An exposed tryptophan gives this site its character: a broad, greasy ring on a strand of the target, with a phenylalanine in a nearby loop and polar and charged residues around them. The target is the restriction alleviation protein of the Lar family, possibly one domain of it, and the binder is an antibody Fv with a heavy and a light chain. Structures and outcomes alike were computed, not measured: each verdict is a model's prediction, drawn from how it rated the interface, and whether any of these designs really binds is unknown.

Target sequence: MKLPVCPDCGLPPEFHWKNYTFGSCSGSLKCPNEHYRVQHSYWAGGKNKARHALEQKWAEAVNKIEVKNG

Starting design, heavy then light chain: VH: EVQLQQSGAELVKPGASVKLSCTSSGFTIDDLNIQWVKQRPEEGLEWIGRIFTESGDTKYDPKFQGKATITVDTSSNTAYLQLNSLTSEDTALYYCTRLDLIDGTIKNYWGQGTLVTVSA VL: DIQMTQSPASLSASVGETVTITCRASGNIGDDLSWFQQKQGKSPQLLVYSASTLADGVPSRFSGSGSGTQYSLKINSLQPEDFGTYYCQHNKEAPYTFGGGTKLEIK

Co-folded model of the target and the binder:
Amino acid sequence: MKLPVCPDCGLPPEFHWKNYTFGSCSGSLKCPNEHYRVQHSYWAGGKNKARHALEQKWAEAVNKIEVKNG
Amino acid sequence: EVQLQQSGAELVKPGASVKLSCTSSGFTIDDLNIQWVKQRPEEGLEWIGRIFTESGDTKYDPKFQGKATITVDTSSNTAYLQLNSLTSEDTALYYCTRLDLIDGTIKNYWGQGTLVTVSA
Amino acid sequence: DIQMTQSPASLSASVGETVTITCRASGNIGDDLSWFQQKQGKSPQLLVYSASTLADGVPSRFSGSGSGTQYSLKINSLQPEDFGTYYCQHNKEAPYTFGGGTKLEIK
């Protein structure tokens, strides 16, 4: 899936994944300059669904910014 | 106000099996961490295992492999613990406990416990 | 599998005192340690997770600390409702074993 770039810096967003206690996990999708960030928490084993959710959240966030400015 | 309601006390004979239930109020059981904990009379807590309800992934303490089976029925918001080949060592209070992820924060809920008594 | 050694096994203290309970892990569990309180005849309740994060609704007189293999639960200014049994549990990877417990009794 091709994600829209950061509306502020033009760079593509990057995934970051972190494991926490009890098998809880966090994923984020943010531009390298951290102008915008979306986040999604999940239990281990749900990474594919979490990736999809993050892609949708990022696309919605970028669209909301561009619609507001357009 | 999440509540976990566990099934009633069980009095069973050695060698039998039982299936304990734990019903959640308020939420669909889509992406939860349901765990089971054993506490023998006047003793500490022992972790039995857990299920992640979305993936169906289970893990057990090796002491309970083959003894315990954890399942969930999402249509009834109910998790189950099945205990096989019961012995007097299985006489205990069994708790279900639930972990939710809410914006990266863990919320934890406990059932009231189900007493299983194994008597010859 | 990682084993948790909890100390002391029992402790007597008066209302208003400060107490500390410790847990040691047999292997590195980073910050993946939780503390539970169990009052007589009641279900356990989560106090602390991720070594030092207070669970929602837990009074600030409770605090958790430690990392790696050594952890402490500190209770400042004990209240009557704090007496009971305290358990640590590691949550690094299954099995999530509990410590043996610490019974906190009124002096």

Numbering runs sequentially along each chain. The tryptophan is the target's W43, and the phenylalanine is its F22. In the starting model, heavy D31, N33, F52, L99 and L101 all packed against W43, while heavy L99 and light S34, N91 and Y96 packed on F22. At the edge, heavy E54 formed a salt bridge with the target's K49. This design was the first parent.

## Mutant 1: heavy 31, light 50

With D to I at heavy position 31 and S to H at light position 50, binding was predicted to come out weaker than for the parent. Heavy D31, in the first heavy loop, had packed on the target's W43 and hydrogen-bonded to it through its own backbone. Light S50, in the second light loop, only grazed T21. The model gave no reliable placement for the mutant, so its new contacts could not be read. Isoleucine gave up aspartate's charge and polarity, but the contacts did not show whether that mattered, or which substitution did the harm. The parent stayed.

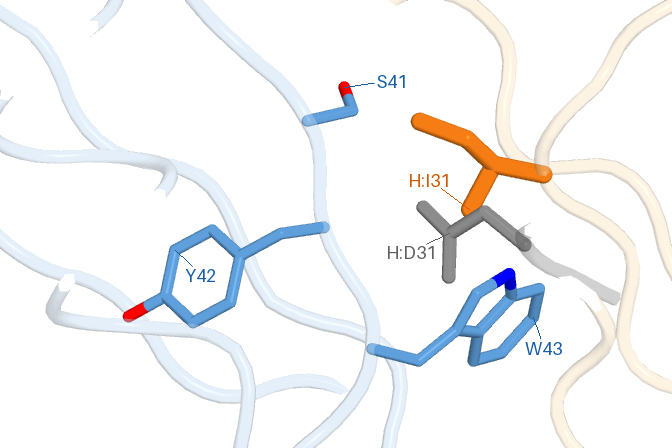
Heavy D31I beside the target's S41, Y42 and W43, with the old side chain in gray, the new one in orange and the target residues in blue. Each close-up shows one of several predicted models, with close polar atoms joined by dashes; only those that persist from model to model count as bonds in the text.

## Mutant 2: heavy 32, heavy 101

Next to the parent, the variant with L to S at heavy position 32 and L to N at heavy position 101 was predicted to bind the target better. Heavy L101, in the third heavy loop, had packed on S24, S41, Y42 and W43. N101 kept its packing on S24 and W43, and its side chain added hydrogen bonds to the backbone of C25 and Y42. Position 32 touched W43 only lightly before and after. Nearby, heavy D103 gained a salt bridge with R37, a hydrogen bond to S26 and packing on Q39, while L99 lost its packing on W43. Asparagine's polar side chain probably suited the exposed strand backbone better than leucine could, though the two substitutions were not separated. Both were carried forward.

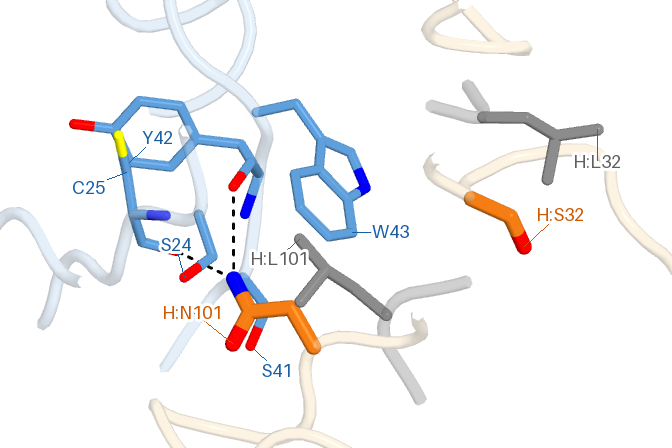
Heavy L101N and L32S near the target's S24, C25, S41, Y42 and W43.

## Mutant 3: heavy 54, heavy 101

The way I saw it, E to D at heavy position 54 with N to V at heavy position 101 was a predicted loss for binding. V101 still packed on W43, but the contact with S24 and both hydrogen bonds to the target's backbone were gone. D54 packed on W43 instead of holding the salt bridge with K49. Heavy D103 also lost its contacts with S26, R37 and Q39. Valine has no polar group to replace asparagine's hydrogen bonds, which may explain part of the drop; the shorter acid at 54 may explain some as well. The parent kept E54 and N101.

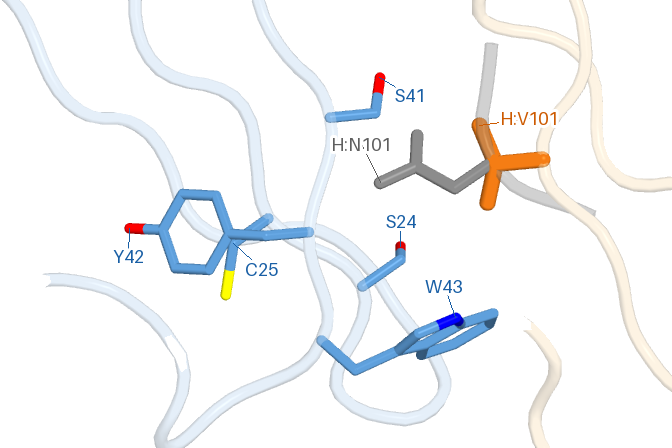
Heavy N101V near the target's S24, C25, S41, Y42 and W43.

## Mutant 4: heavy 99

In our computational screen, L to H at heavy position 99 was predicted to weaken binding, and by a wide margin. L99 sat in the third heavy loop and packed on the target's F22. Histidine had no dependable pose, so there was no new contact to describe. This was a lone substitution, so the loss belonged to it. Histidine is more polar than leucine, and that was probably a poor match for the phenylalanine ring. L99 stayed in the parent.

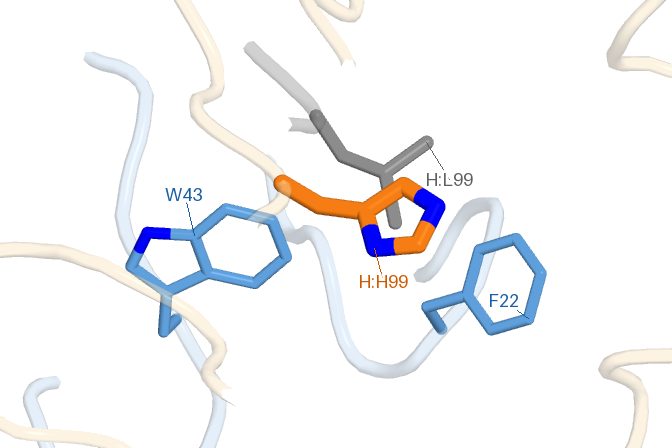
Heavy L99H beside the target's F22 and W43.

## Mutant 5: heavy 101, light 96

As a variant of the parent, N to D at heavy position 101 with Y to L at light position 96 was predicted to be a far weaker binder of the target. N101 had been hydrogen-bonding to the backbone of C25 and Y42 while packing on S24 and W43. Light Y96, in the third light loop, had packed on F22. The model could not place the mutant with confidence. Aspartate brought a negative charge that neither leucine nor asparagine had carried at 101, a plausible source of trouble, but light Y96 lost its aromatic ring in the same step and the blame could not be divided. Neither substitution was kept.

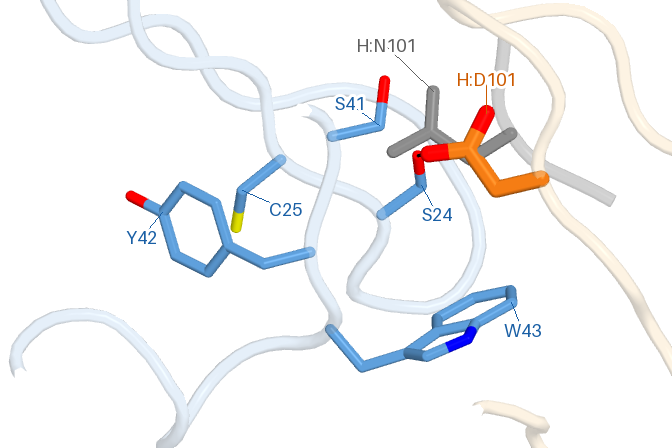
Heavy N101D near the target's S24, C25, S41, Y42 and W43.

## Mutant 6: heavy 103, light 50

The thing to know about D to Q at heavy position 103 with S to A at light position 50 is that it weakened the predicted interaction with the target. Heavy D103 had been busy: a salt bridge with R37, hydrogen bonds to S26 and Q39, packing on Q39, and a backbone hydrogen bond to S41. Light S50 again did little more than brush T21. No trustworthy pose came back for the mutant. Glutamine is neutral and cannot form a salt bridge with R37, which probably cost something, although the change at light 50 was not ruled out. D103 and S50 remained.

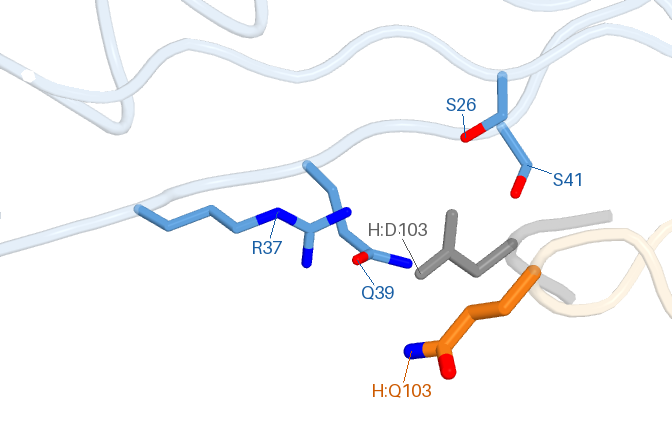
Heavy D103Q near the target's S26, R37, Q39 and S41.

## Mutant 7: heavy 35

With Q to F at heavy position 35, binding was predicted to come out stronger than for the parent. Q35, at the end of the first heavy loop, had made only slight contact with the target's F22. F35 packed on it, and heavy I106 now did too. The salt bridge between heavy E54 and K49 was missing from this model, so the gain came despite that loss. A large aromatic side chain probably suited F22 better than a polar one. With nothing else changed, the credit went to F35, which joined the parent.

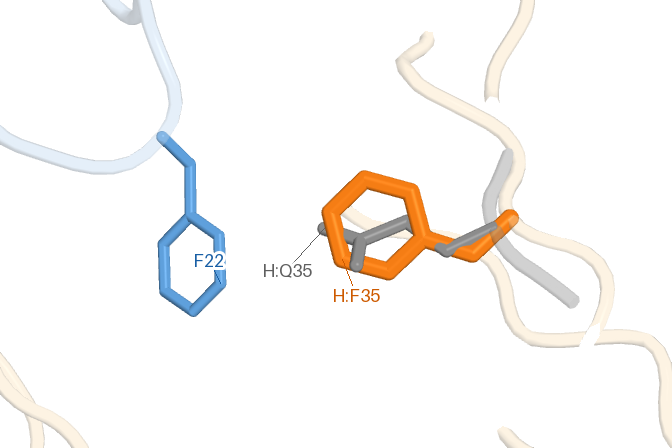
Heavy Q35F facing the target's F22.

## Mutant 8: heavy 32, light 49

Next to the parent, the variant with S to E at heavy position 32 and Y to L at light position 49 was predicted to bind the target far worse. Heavy S32 had touched W43 only lightly. Light Y49, a framework residue, had packed on T21. The mutant's pose was too uncertain to show what replaced these contacts. Glutamate put a charge near W43 and leucine removed an aromatic ring near T21; either might have hurt, and the pair could not be untangled. S32 and Y49 stayed.

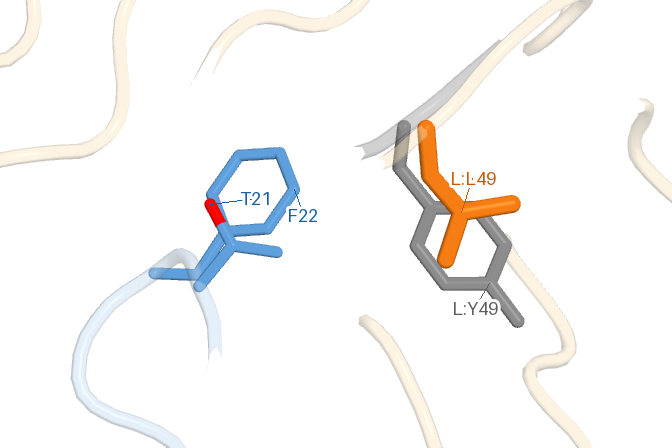
Light Y49L laid onto the earlier design's pose, near the target's T21 and F22.

## Mutant 9: heavy 32, heavy 33

The way I saw it, S to A at heavy position 32 with N to M at heavy position 33 was a predicted gain for binding. N33 had packed on W43 and hydrogen-bonded to the backbone of F22. M33 gave up that hydrogen bond but packed on both F22 and W43. A32 still only skimmed W43. Elsewhere, heavy F52 lost its packing on A44, and light N91 its hydrogen bond to T21. Methionine's longer, nonpolar side chain probably made up for the lost polar contact, though A32 may have helped. Both entered the parent.

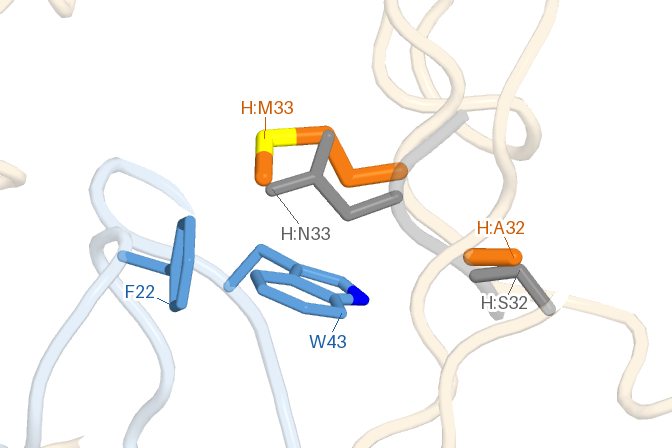
Heavy N33M and S32A near the target's F22 and W43.

## Mutant 10: heavy 100, heavy 106

In our computational screen, D to T at heavy position 100 with I to K at heavy position 106 was predicted to weaken binding greatly. Heavy D100 had only brushed W43, whereas I106 had packed on F22. The mutant was not placed reliably. Lysine put a positive charge where a nonpolar side chain had met a phenylalanine, which was the likelier problem, but D100T was never tried alone. The parent kept D100 and I106.

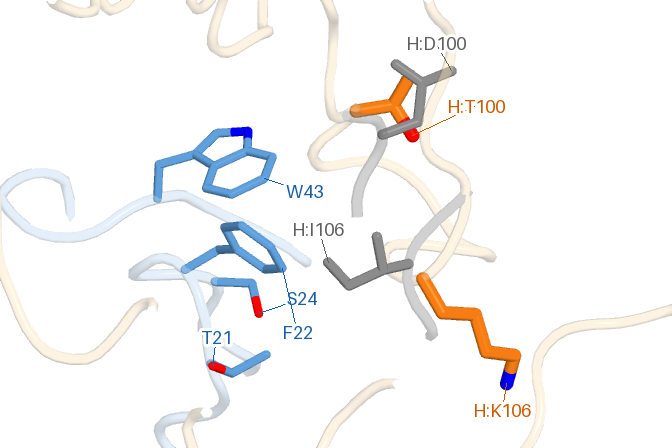
Heavy I106K and D100T laid onto the earlier design's pose, near the target's T21, F22, S24 and W43.

## Mutant 11: heavy 106, light 96

As a variant of the parent, I to L at heavy position 106 with Y to F at light position 96 was predicted to be a stronger binder of the target. L106 packed on F22 as I106 had. F96 also kept its packing there but lost the tyrosine's hydrogen bond to F22's backbone. Light Q89 now packed on F22, and heavy D103 showed its salt bridge with R37 again. Both new side chains stayed nonpolar against F22, which fits the gain without saying which one earned it. Both became part of the parent.

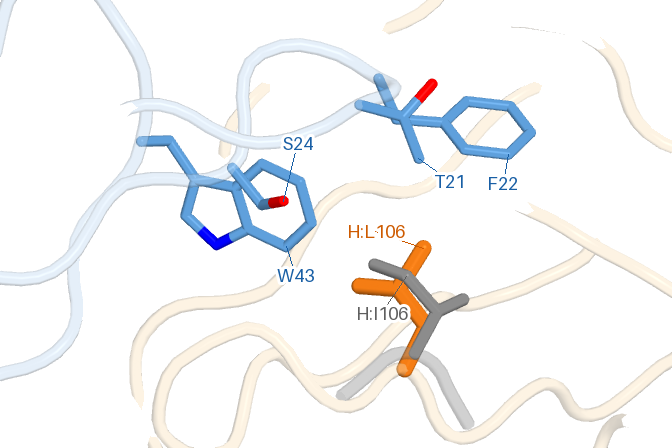
Heavy I106L near the target's T21, F22, S24 and W43.

## Mutant 12: light 96

The thing to know about F to Y at light position 96, a return to the earlier residue, is that it left the predicted interaction with the target about as it was. Y96 packed on F22 and recovered the hydrogen bond to its backbone, while heavy D103 lost its salt bridge with R37. Both residues offer an aromatic ring, which probably mattered more than the hydroxyl. It also suggested that L106 brought most of the previous gain. The parent kept F96.

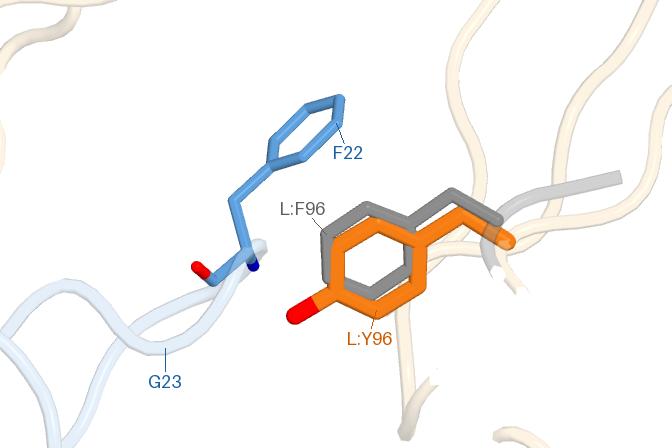
Light F96Y near the target's F22 and G23.

## Mutant 13: heavy 104, light 49

With G to A at heavy position 104 and Y to N at light position 49, binding was predicted to come out far weaker than for the parent. Heavy G104 had barely met the target's Y20; A104 packed on it. Light Y49 had packed on T21, and N49 hardly reached it. Heavy D103, next door to 104, lost its contacts with S26, R37 and Q39. The added side chain may have disturbed that neighbor, but light 49 changed too. G104 and Y49 stayed.

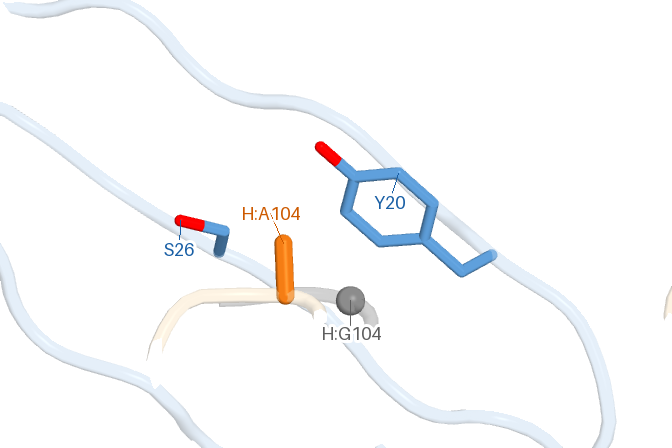
Heavy G104A near the target's Y20 and S26.

## Mutant 14: heavy 102, light 91

Next to the parent, the variant with I to T at heavy position 102 and N to F at light position 91 was predicted to bind the target far worse. Light N91 had packed on F22 and shared a backbone-to-backbone hydrogen bond with it; heavy I102 had made only faint contact with S41. The new pose was not dependable. Phenylalanine is much bulkier than asparagine and may not have fitted there, though I102T remained a possible contributor. Neither was carried forward.

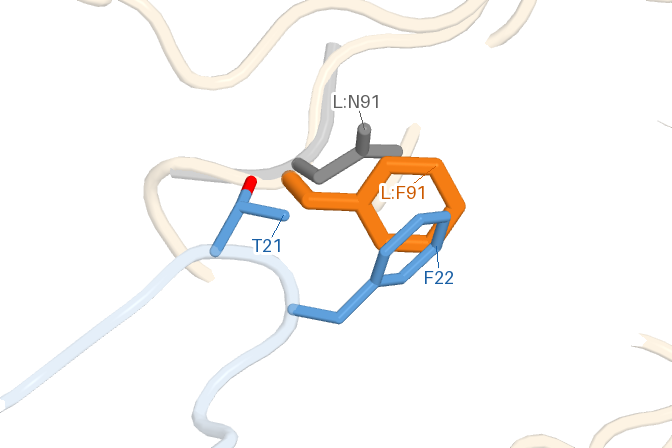
Light N91F laid onto the earlier design's pose, near the target's T21 and F22.

## Mutant 15: heavy 104, light 32

The way I saw it, G to T at heavy position 104 with D to P at light position 32 was a large predicted loss for binding. T104 packed on Y20, yet heavy D103 again lost its hydrogen bond to S26 and its salt bridge with R37. Light D32 had packed on T21 and hydrogen-bonded to it; P32 kept only the packing, as proline's side chain has no polar group. Light N91 gained a hydrogen bond to T21, evidently not enough to compensate. The two causes stayed entangled, and the parent was unchanged.

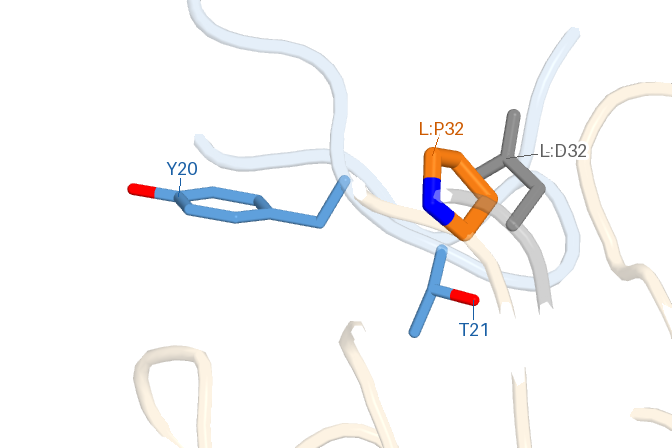
Light D32P near the target's Y20 and T21.

## The final design

The parent from mutant 11 was the overall best, predicted to bind far more strongly than the starting design. It carried heavy A32, M33, F35, N101 and L106, and light F96.

Final design, heavy then light chain: VH: EVQLQQSGAELVKPGASVKLSCTSSGFTIDDAMIFWVKQRPEEGLEWIGRIFTESGDTKYDPKFQGKATITVDTSSNTAYLQLNSLTSEDTALYYCTRLDNIDGTLKNYWGQGTLVTVSA VL: DIQMTQSPASLSASVGETVTITCRASGNIGDDLSWFQQKQGKSPQLLVYSASTLADGVPSRFSGSGSGTQYSLKINSLQPEDFGTYYCQHNKEAPFTFGGGTKLEIK

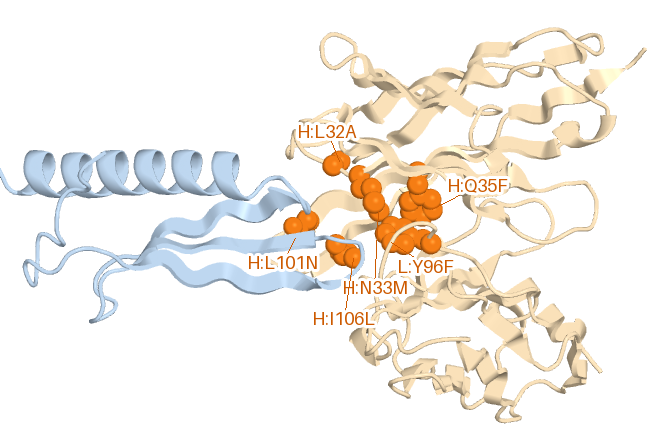
The whole final complex, with the target in pale blue, the binder in pale orange and the side chains that differ from the start as orange spheres.

## What this target wants

The predictions favored a nonpolar cluster around the target's F22 and W43. Heavy 35 wanted a large aromatic, and heavy 99 wanted leucine rather than histidine; both were tested alone. Methionine at heavy 33 and leucine at heavy 106 fitted the same pattern, though each arrived with a partner. Light 96 accepted phenylalanine or tyrosine equally.

Beside that cluster, heavy 101 favored a neutral polar side chain that could reach the backbone of C25 and Y42: asparagine did better in company than valine or aspartate did. An acid at heavy 103 suited R37 and S26, and glutamate at heavy 54 could pair with K49, but those salt bridges came and went between models, so they looked helpful rather than decisive.

The predictions advised against charge at heavy 106 and probably at heavy 32, and against any side chain at heavy 104, where alanine and threonine both accompanied large losses. They also favored keeping light D32, Y49 and N91. Most of these warnings came from paired substitutions, so they are best held as cautions until each change is tried alone.